Scientist: The target is a RidA family protein: MNEIVVPAGIAPPAANYALGVVTTEATRWLHTAGVVATRPDGSVPPSIEEQARTVWNNVGAILEAAAMPIASVVNVTTYVVAGVHLAPVMAARDRFMDGHLAASTLVVVPALARPDWLVEISLVAAR

The starting antibody Fv, with heavy (HC) and light (LC) chains each numbered sequentially, is: VH: QVQLVQSGAEVKKPGASVKVSCKASGYTFTGFFMHWVRQAPGQGLEWMGRIRPLLGYTKYAPRLQDRVTMTRDTSTSTVYMELSSLRSEDTAVYYCARLEEDDEYAMDYWGQGTTVTVSS VL: DVVMTQSPLSLPVTLGQPASISCKSSQSLLYYEEMELLNWFQQRPGQSPRRLIYEASKRDSGVPDRFSGSGSGTDFTLKISRVEAEDVGVYYCMQDLKTPLTFGQGTRLEIK

Folding the sequences together gives this model.
């Protein structure tokens, strides 16, 4: 059971995420690796727009393989390289989540492990 | 090249159901939403809903949600739209569409349309 | 639902002259302070729709540069700098900020 926390006395979320998620009596947990925008042929799209979509497609494939629905996602961590527009990254997450709210952290970093990687995402799901 | 090919025209009686198919080719089927849009004769465009083929998740227009079902078959790269309890006002051309762009082309792609006629 | 209102609904134009179509939304289409989620579609007689403009001002691939989009927030405009015979059809604005996605009523462009 996953429940969104709505605390009194602090600012509400400025975007489509939950400030916290309480998980009780979960019997399955999924922890992904850091997922990047590699296509099945190994290529990486050049734009942040397509990288963000590709990362979420790859995350979706992991969720499907683990039999974990989007509603079970409790935490998302997003790493974005400096200098990239954030709106496409946030749009890709929001479109993938389709109204589902998870705890979320987005951090701007100087670089990822390869120079053509612009975004990397890991997540946790519990059901 | 991207193509969306829809099933042929249908004539139905009130109260029946119709299932329209849309076969996609030329792109990674699971990577993009597929939308359904309909157009009654002489009228504007009405969004019916969308499906995410990778997971099969759907979002429907509220005024249709009790009558529309969208599904997909990833092995044939095909999306289906089924509309039940047909009424004469459901007479329309039904389009499938991919509206998200990719890096190579900022383009939408539409099926050729499927005419559904509901008459007594 | 976000209501999209187009004007005019009928637009007769002389060949070679400019045309302008207005679209207003019932709420702001600005997404994360950066993206205006407003699209323009063209539907020629007997054809499927075709997108011309996305994100209010970006032209799709292969769309002639005589088409331009502008606007922000709730007020958007599609302009054709010089109307050609193949521009006859119906033009729709559409928002993709919120579901259900909603279209304007359409503007029928005709040559005088």
């Amino acid at each position: 059971m996953n429940e969104i926390v709505v605390p009194a006395g602090i600012a509400p979320p400025a975007a489509n995420y939950a400030l916290g998620v309480v998980t009780t009596e979960a019997t399955r947990w999924l922890h992904t690796a850091g997922v990047v925008a590699t296509r099945p042929d190994g290529s990486v799209p050049p734009s942040i727009e397509e990288q963000a979509r590709t990362v979420w497609n790859n995350v979706g494939a992991i969720l499907e393989a683990a039999a974990m629905p989007i509603a079970s996602v409790v935490n998302v961590t997003t790493y974005v390289v400096a200098g990239v527009h954030l709106a496409p990254v946030m749009a890709a997450r929001d479109r993938f989540m389709d109204g589902h709210l998870a705890a979320s952290t987005l951090v701007v970093v100087p670089a990822l492990a390869r120079p053509d990687w612009l975004v990397e995402i890991s997540l946790v799901a519990a059901r | 090249q991207v193509q969306l090919v829809q099933s042929g025209a249908e004539v139905k009686k009130p109260g029946a159901s119709v299932k329209v198919s849309c076969k996609a080719s030329g792109y990674t089927f699971t990577g993009f939403f597929m939308h359904w849009v309909r157009q009654a004769p002489g009228q504007g465009l009405e969004w019916m809903g969308r499906i995410r083929p990778l997971l099969g998740y759907t979002k429907y227009a509220p005024r249709l949600q009790d009558r529309v079902t969208m599904t997909r078959d990833t092995s044939t790269s095909t999306v289906y739209m089924e509309l039940s309890s047909l009424r004469s006002e459901d007479t329309a051309v039904y389009y499938c569409a991919r509206l998200e762009e990719d890096d190579e082309y900022a383009m939408d792609y539409w099926g050729q349309g499927t005419t559904v006629t509901v008459s007594s | 639902d976000v209501v999209m209102t187009q004007s005019p609904l009928s637009l007769p134009v002389t060949l070679g002259q400019p045309a302008s179509i207005s679209c207003k939304s019932s709420q702001s289409l600005l997404y994360y302070e950066e993206m205006e989620l407003l699209n323009w579609f063209q539907q020629r007689p007997g054809q499927s729709p075709r997108r011309l403009i996305y994100e209010a001002s970006k032209r799709d691939s292969g769309v002639p540069d005589r088409f331009s989009g502008s606007g922000s927030g709730t007020d958007f405009t599609l302009k054709i700098s010089r109307v050609e015979a193949e521009d006859v059809g119906v033009y729709y604005c559409m928002q993709d900020l919120k579901t259900p996605l909603t279209f304007g009523q359409g503007t029928r462009l005709e040559i005088k």

Colleague: All structures and binding effects here are computed, and none has been tested experimentally.

Scientist: The first mutation is HC Y57E. The tyrosine lies against target P69 and I70 and hydrogen-bonds to the I70 backbone. What happens?

Colleague: Predicted binding is improved, so this mutant becomes the running best. The glutamate still touches target I70. HC R52 also reaches I70, and HC K59 adds contacts with target D98, though LC Y31 loses its hydrogen bonds to the target backbone. A smaller side chain may let its neighbors settle closer.

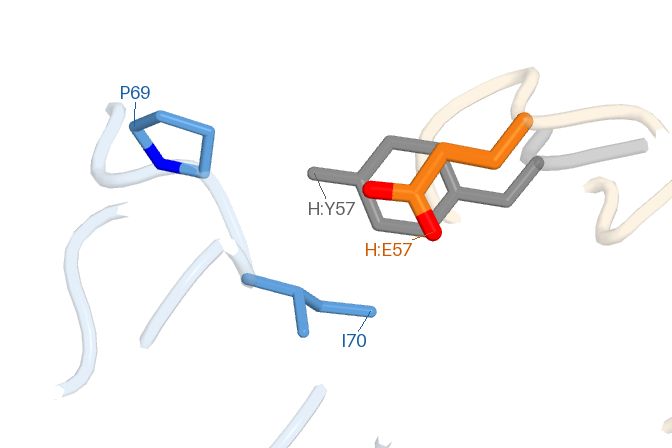
HC Y57E beside target P69 and I70, with the old side chain gray, the new one orange and target residues blue. Here and below, any dashes link polar atoms that lie close in one sampled model; the text counts only contacts that most of the models share.

Scientist: LC Y32 contacts target A15, A87 and M90 and hydrogen-bonds to D94. What does LC Y32G do?

Colleague: It brings a large predicted loss, with no reliable bound arrangement. Glycine removes both ring and hydroxyl and may loosen the loop; any of these could matter.

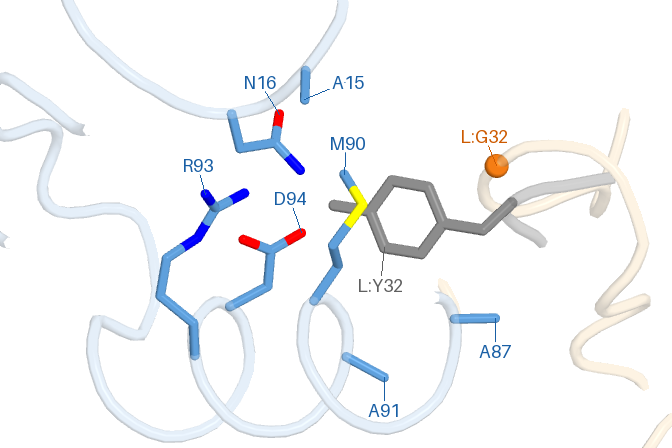
LC Y32G with nearby target residues, including A15, A87, M90 and D94.

Scientist: Next come HC R50K, R52E and D103K together. HC R50 forms a salt bridge with target D98. HC R52 touches target I70 and F96 and hydrogen-bonds to the R95 and F96 backbone. HC D103 pairs with target R39, and its backbone bonds to target E50 despite their like charges.

Colleague: Predicted binding is far weaker, and the pose is too uncertain to read. Placing a glutamate near target D98 plausibly causes repulsion, but the three effects cannot be separated.

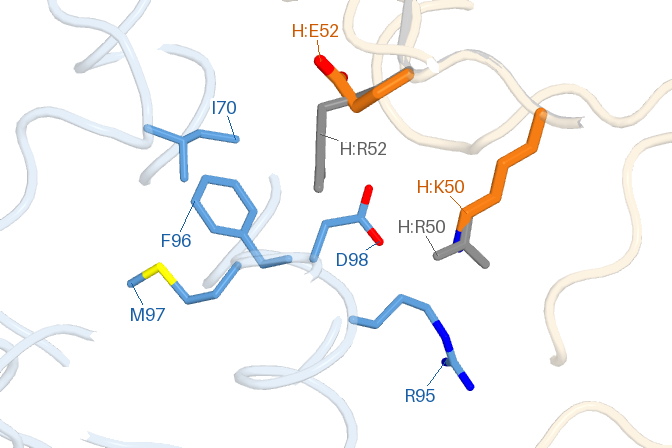
HC R52E and R50K laid onto the earlier design's pose, near target I70, R95, F96 and D98.

Scientist: What about HC D103Y alone, replacing that aspartate beside target R39 and E50?

Colleague: Predicted binding is essentially unchanged, so the aspartate stays. The tyrosine rests on target E49 and E50, and HC E100 gains a salt bridge to target R53. These may offset the lost pairing with R39.

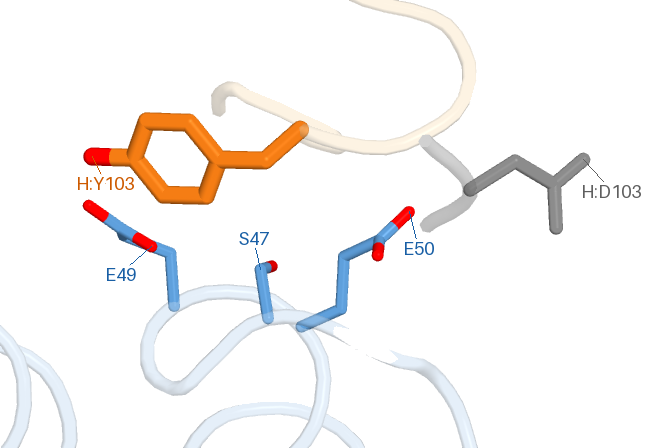
HC D103Y near target S47, E49 and E50, with the old binder laid onto the new pose.

Scientist: Suppose HC D103Y comes with HC L54Y and E57N. The leucine touches target G60 and E64, and the glutamate touches target I70.

Colleague: That mutant is predicted to bind worse. HC Y54 touches only target E64, HC N57 hydrogen-bonds to target D98, and HC Y103 grazes target R53. HC K59 loses its salt bridge and hydrogen bond to D98. Since HC D103Y alone is neutral, suspicion falls on the other two mutations or the combination.

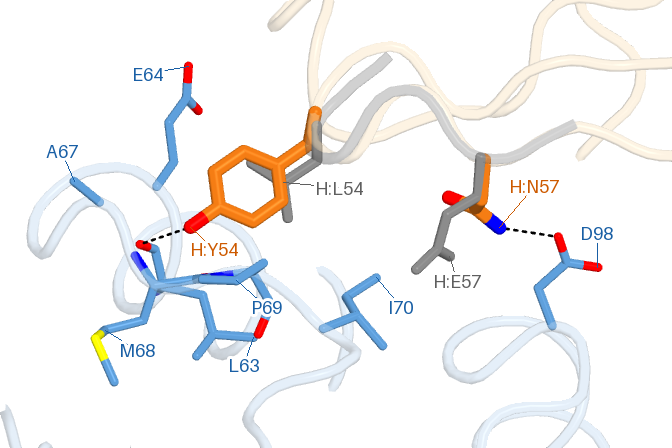
HC L54Y and E57N near target E64, I70 and D98, with the old binder laid onto the new pose.

Scientist: Now take HC R52K, HC L54V and LC L37F. The arginine contacts target I70, R95 and F96, HC L54 meets target G60 and E64, and LC L37 has no consistent contact.

Colleague: The predicted gain is large, and all three join HC Y57E in the running best. HC K52 stays against target I70 and F96 and forms a salt bridge to D98, while HC K59 loses its own. HC V54 fits against target N57, G60 and A61, and LC F37 brushes target A91 and R95.

Elsewhere, HC R50 gains a hydrogen bond to the target R95 backbone and HC L55 reaches target L63 and F96, though HC D103 loses target R39. Compact valine may suit the flat glycine and alanine surface of the helix while lysine engages the acid, but no single mutation can take the credit.

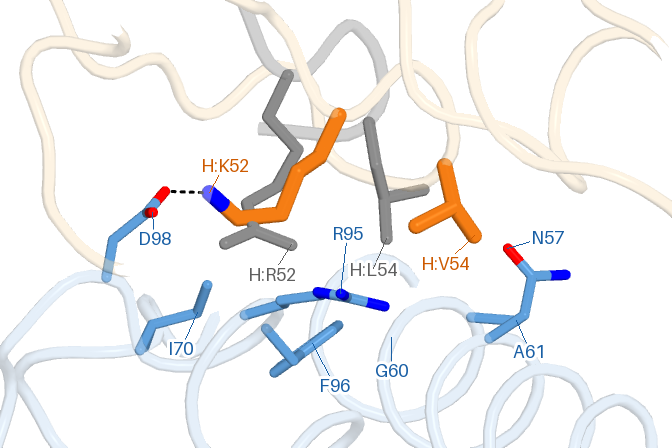
HC R52K and L54V with target N57, G60, A61, I70, R95, F96 and D98.

Scientist: LC M35 sits on target A87 and P88. How does LC M35L fare?

Colleague: Predicted binding stays about level, and methionine is kept. Leucine covers the same residues, suggesting that either nonpolar side chain serves.

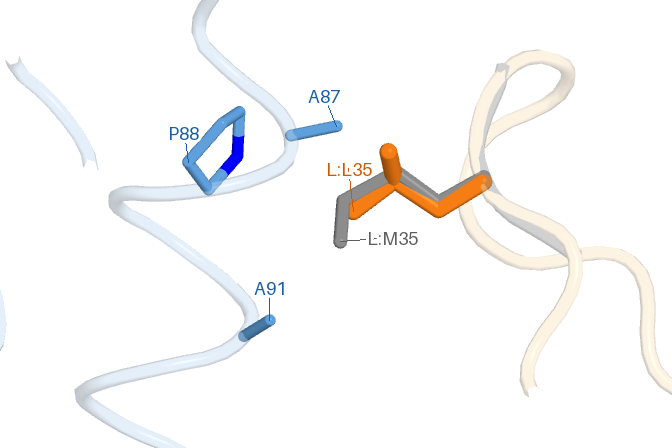
LC M35L beside target A87, P88 and A91.

Scientist: And HC L55E, D102F and D103E? The leucine nestles among target L63, E64, I70 and F96. HC D102 skims target E50 and R53, while HC D103 now touches target P46 and hydrogen-bonds with S47 and E50.

Colleague: Predicted binding is sharply reduced, and no dependable pose emerges. A charge at HC 55, in a mostly hydrophobic patch beside target E64, is a likely cost, although the other mutations may contribute.

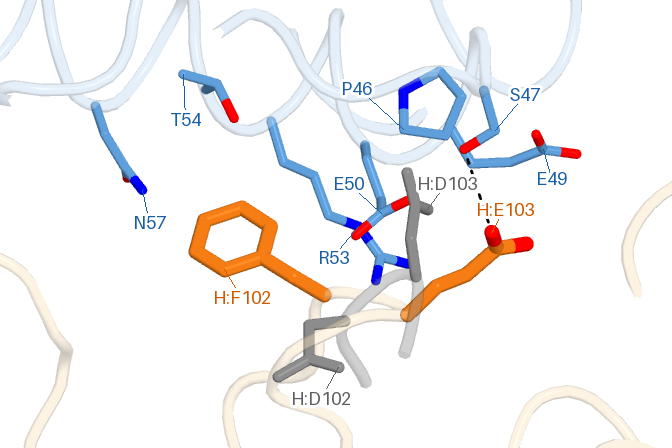
HC D103E and D102F with nearby target residues, including P46, S47, E50 and R53.

Scientist: What if LC M35L, at target A87 and P88, accompanies HC Y105D and LC L101Y? Neither of those two original residues holds a contact.

Colleague: There is no clear predicted gain or loss, so the running best stands. LC L35 keeps the same partners, HC D105 makes no lasting contact, and LC Y101 just reaches target R95. The LC D96 backbone gains a hydrogen bond to R95, without evident net benefit.

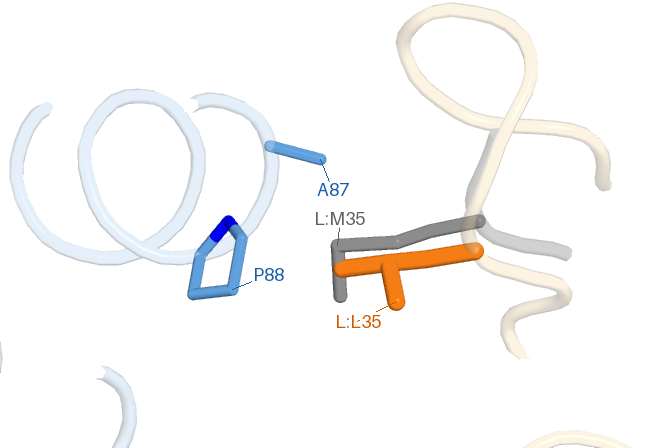
LC M35L next to target A87 and P88.

Scientist: HC R50 now holds both target D98 and the R95 backbone. What follows from HC R50N?

Colleague: Predicted binding is much weaker. Asparagine hydrogen-bonds to target D98, but the salt bridge and backbone bond disappear. The pose shifts, and despite some new contacts, HC K52 leaves target F96 and HC L55 leaves target L63. The position seems to need arginine's reach, charge or both.

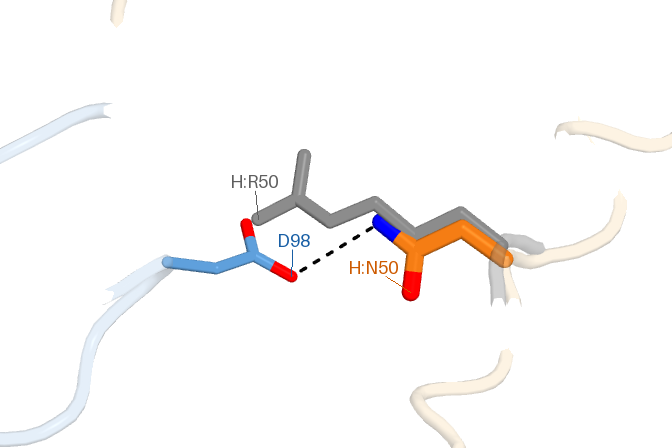
HC R50N and target D98, with the old binder laid onto the new pose.

Scientist: Consider HC F32Y, HC M34L and LC M35L. The phenylalanine leans on target R53, HC M34 has no regular partner, and LC M35 covers target A87 and P88.

Colleague: Predicted binding is about the same, and none is carried forward. HC Y32 lightly touches target E50 and R53, HC L34 remains uninvolved, and LC L35 preserves the packing. These conservative swaps appear tolerated.

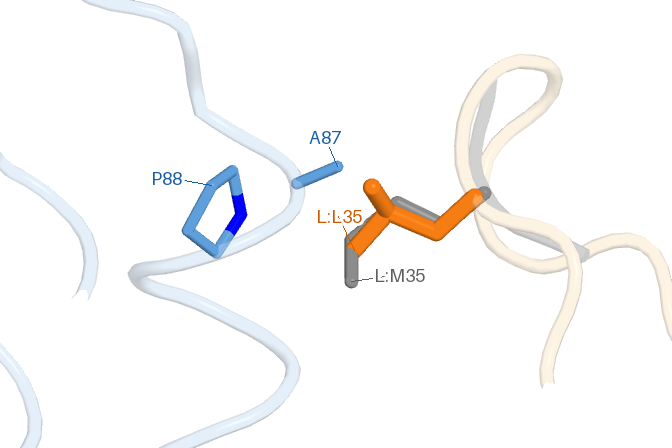
LC M35L against target A87 and P88.

Scientist: How about HC G31A, L55F and E57D? The glycine grazes target R53 and N57, and the leucine occupies the patch around target L63 and F96. The glutamate now touches target P69 and I70, bonding to the I70 backbone.

Colleague: This mutant is predicted to bind far worse. In a shifted pose, HC F55 lies on target M68 and P69, while HC D57 and A31 only brush target I70 and N57, respectively. HC F33 and R50 lose target R95, and HC K52 loses its salt bridge. Phenylalanine may be too bulky or aspartate too short, but neither is isolated.

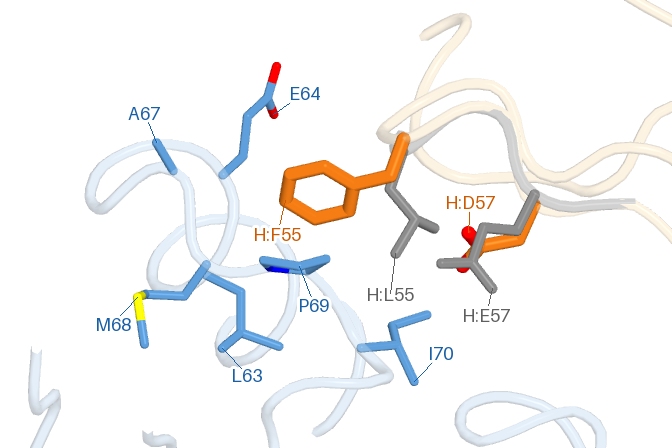
HC L55F and E57D near target L63, M68, P69 and I70, with the old binder laid onto the new pose.

Scientist: HC V54 rests on target N57, G60 and A61. What does HC V54I give?

Colleague: A large predicted loss. Isoleucine retains target G60 and A61 but not N57. HC R50 loses its bond to target R95, and HC E100 its packing against target R53. The extra carbon may hold the loop away from the helix, consistent with valine being the best fit tried here.

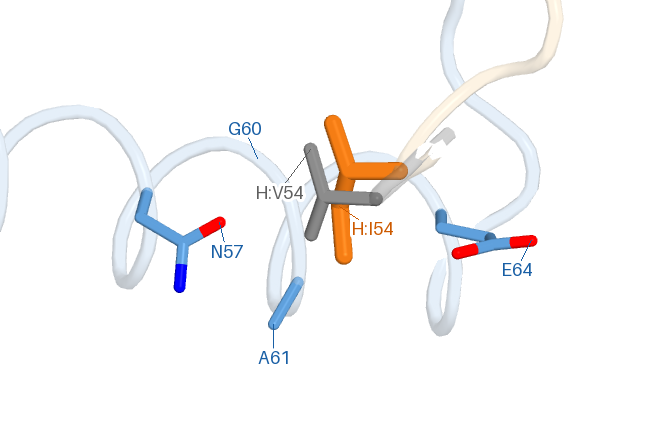
HC V54I facing target N57, G60, A61 and E64.

Scientist: HC E101 hydrogen-bonds through its backbone to target R53. What about HC E101Y?

Colleague: Predicted binding is effectively unchanged, so glutamate remains. Tyrosine only skims target R53, while HC D102 gains packing against target E50, perhaps compensating.

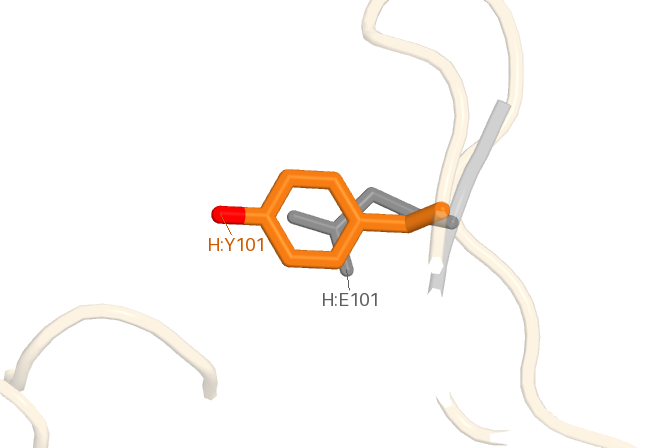
HC E101Y, with no target residue close enough to be drawn.

Scientist: Which design is best overall?

Colleague: The one carrying HC R52K, L54V and Y57E with LC L37F. Its modeled interface is confident, and its predicted binding is far stronger than that of the starting design. Its sequence is: VH: QVQLVQSGAEVKKPGASVKVSCKASGYTFTGFFMHWVRQAPGQGLEWMGRIKPVLGETKYAPRLQDRVTMTRDTSTSTVYMELSSLRSEDTAVYYCARLEEDDEYAMDYWGQGTTVTVSS VL: DVVMTQSPLSLPVTLGQPASISCKSSQSLLYYEEMEFLNWFQQRPGQSPRRLIYEASKRDSGVPDRFSGSGSGTDFTLKISRVEAEDVGVYYCMQDLKTPLTFGQGTRLEIK

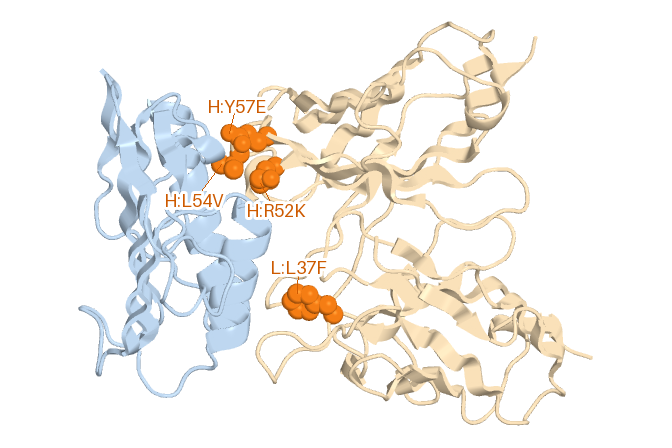
The whole final complex, with the target pale blue, the binder pale orange and side chains that differ from the start as orange spheres.

Scientist: So what does this target want from a binder?

Colleague: The predictions favor positive side chains around target D98, with arginine at HC 50 and lysine at HC 52. They favor compact valine at HC 54 against target G60 and A61, leucine at HC 55 in the hydrophobic patch, and glutamate at HC 57 beside target I70. Tyrosines at LC 31 and 32 cover the target helix around M90. The evidence is most direct for HC 50, 54 and 57 and LC 32, each mutated alone.

LC 35 tolerates leucine, and HC 101 and 103 tolerate tyrosine, without predicted gain. The predictions argue against a short neutral residue at HC 50, extra bulk at HC 54 and stripping the side chain from LC 32. Less directly, they disfavor acids at HC 52 or 55 and an aromatic ring at HC 55.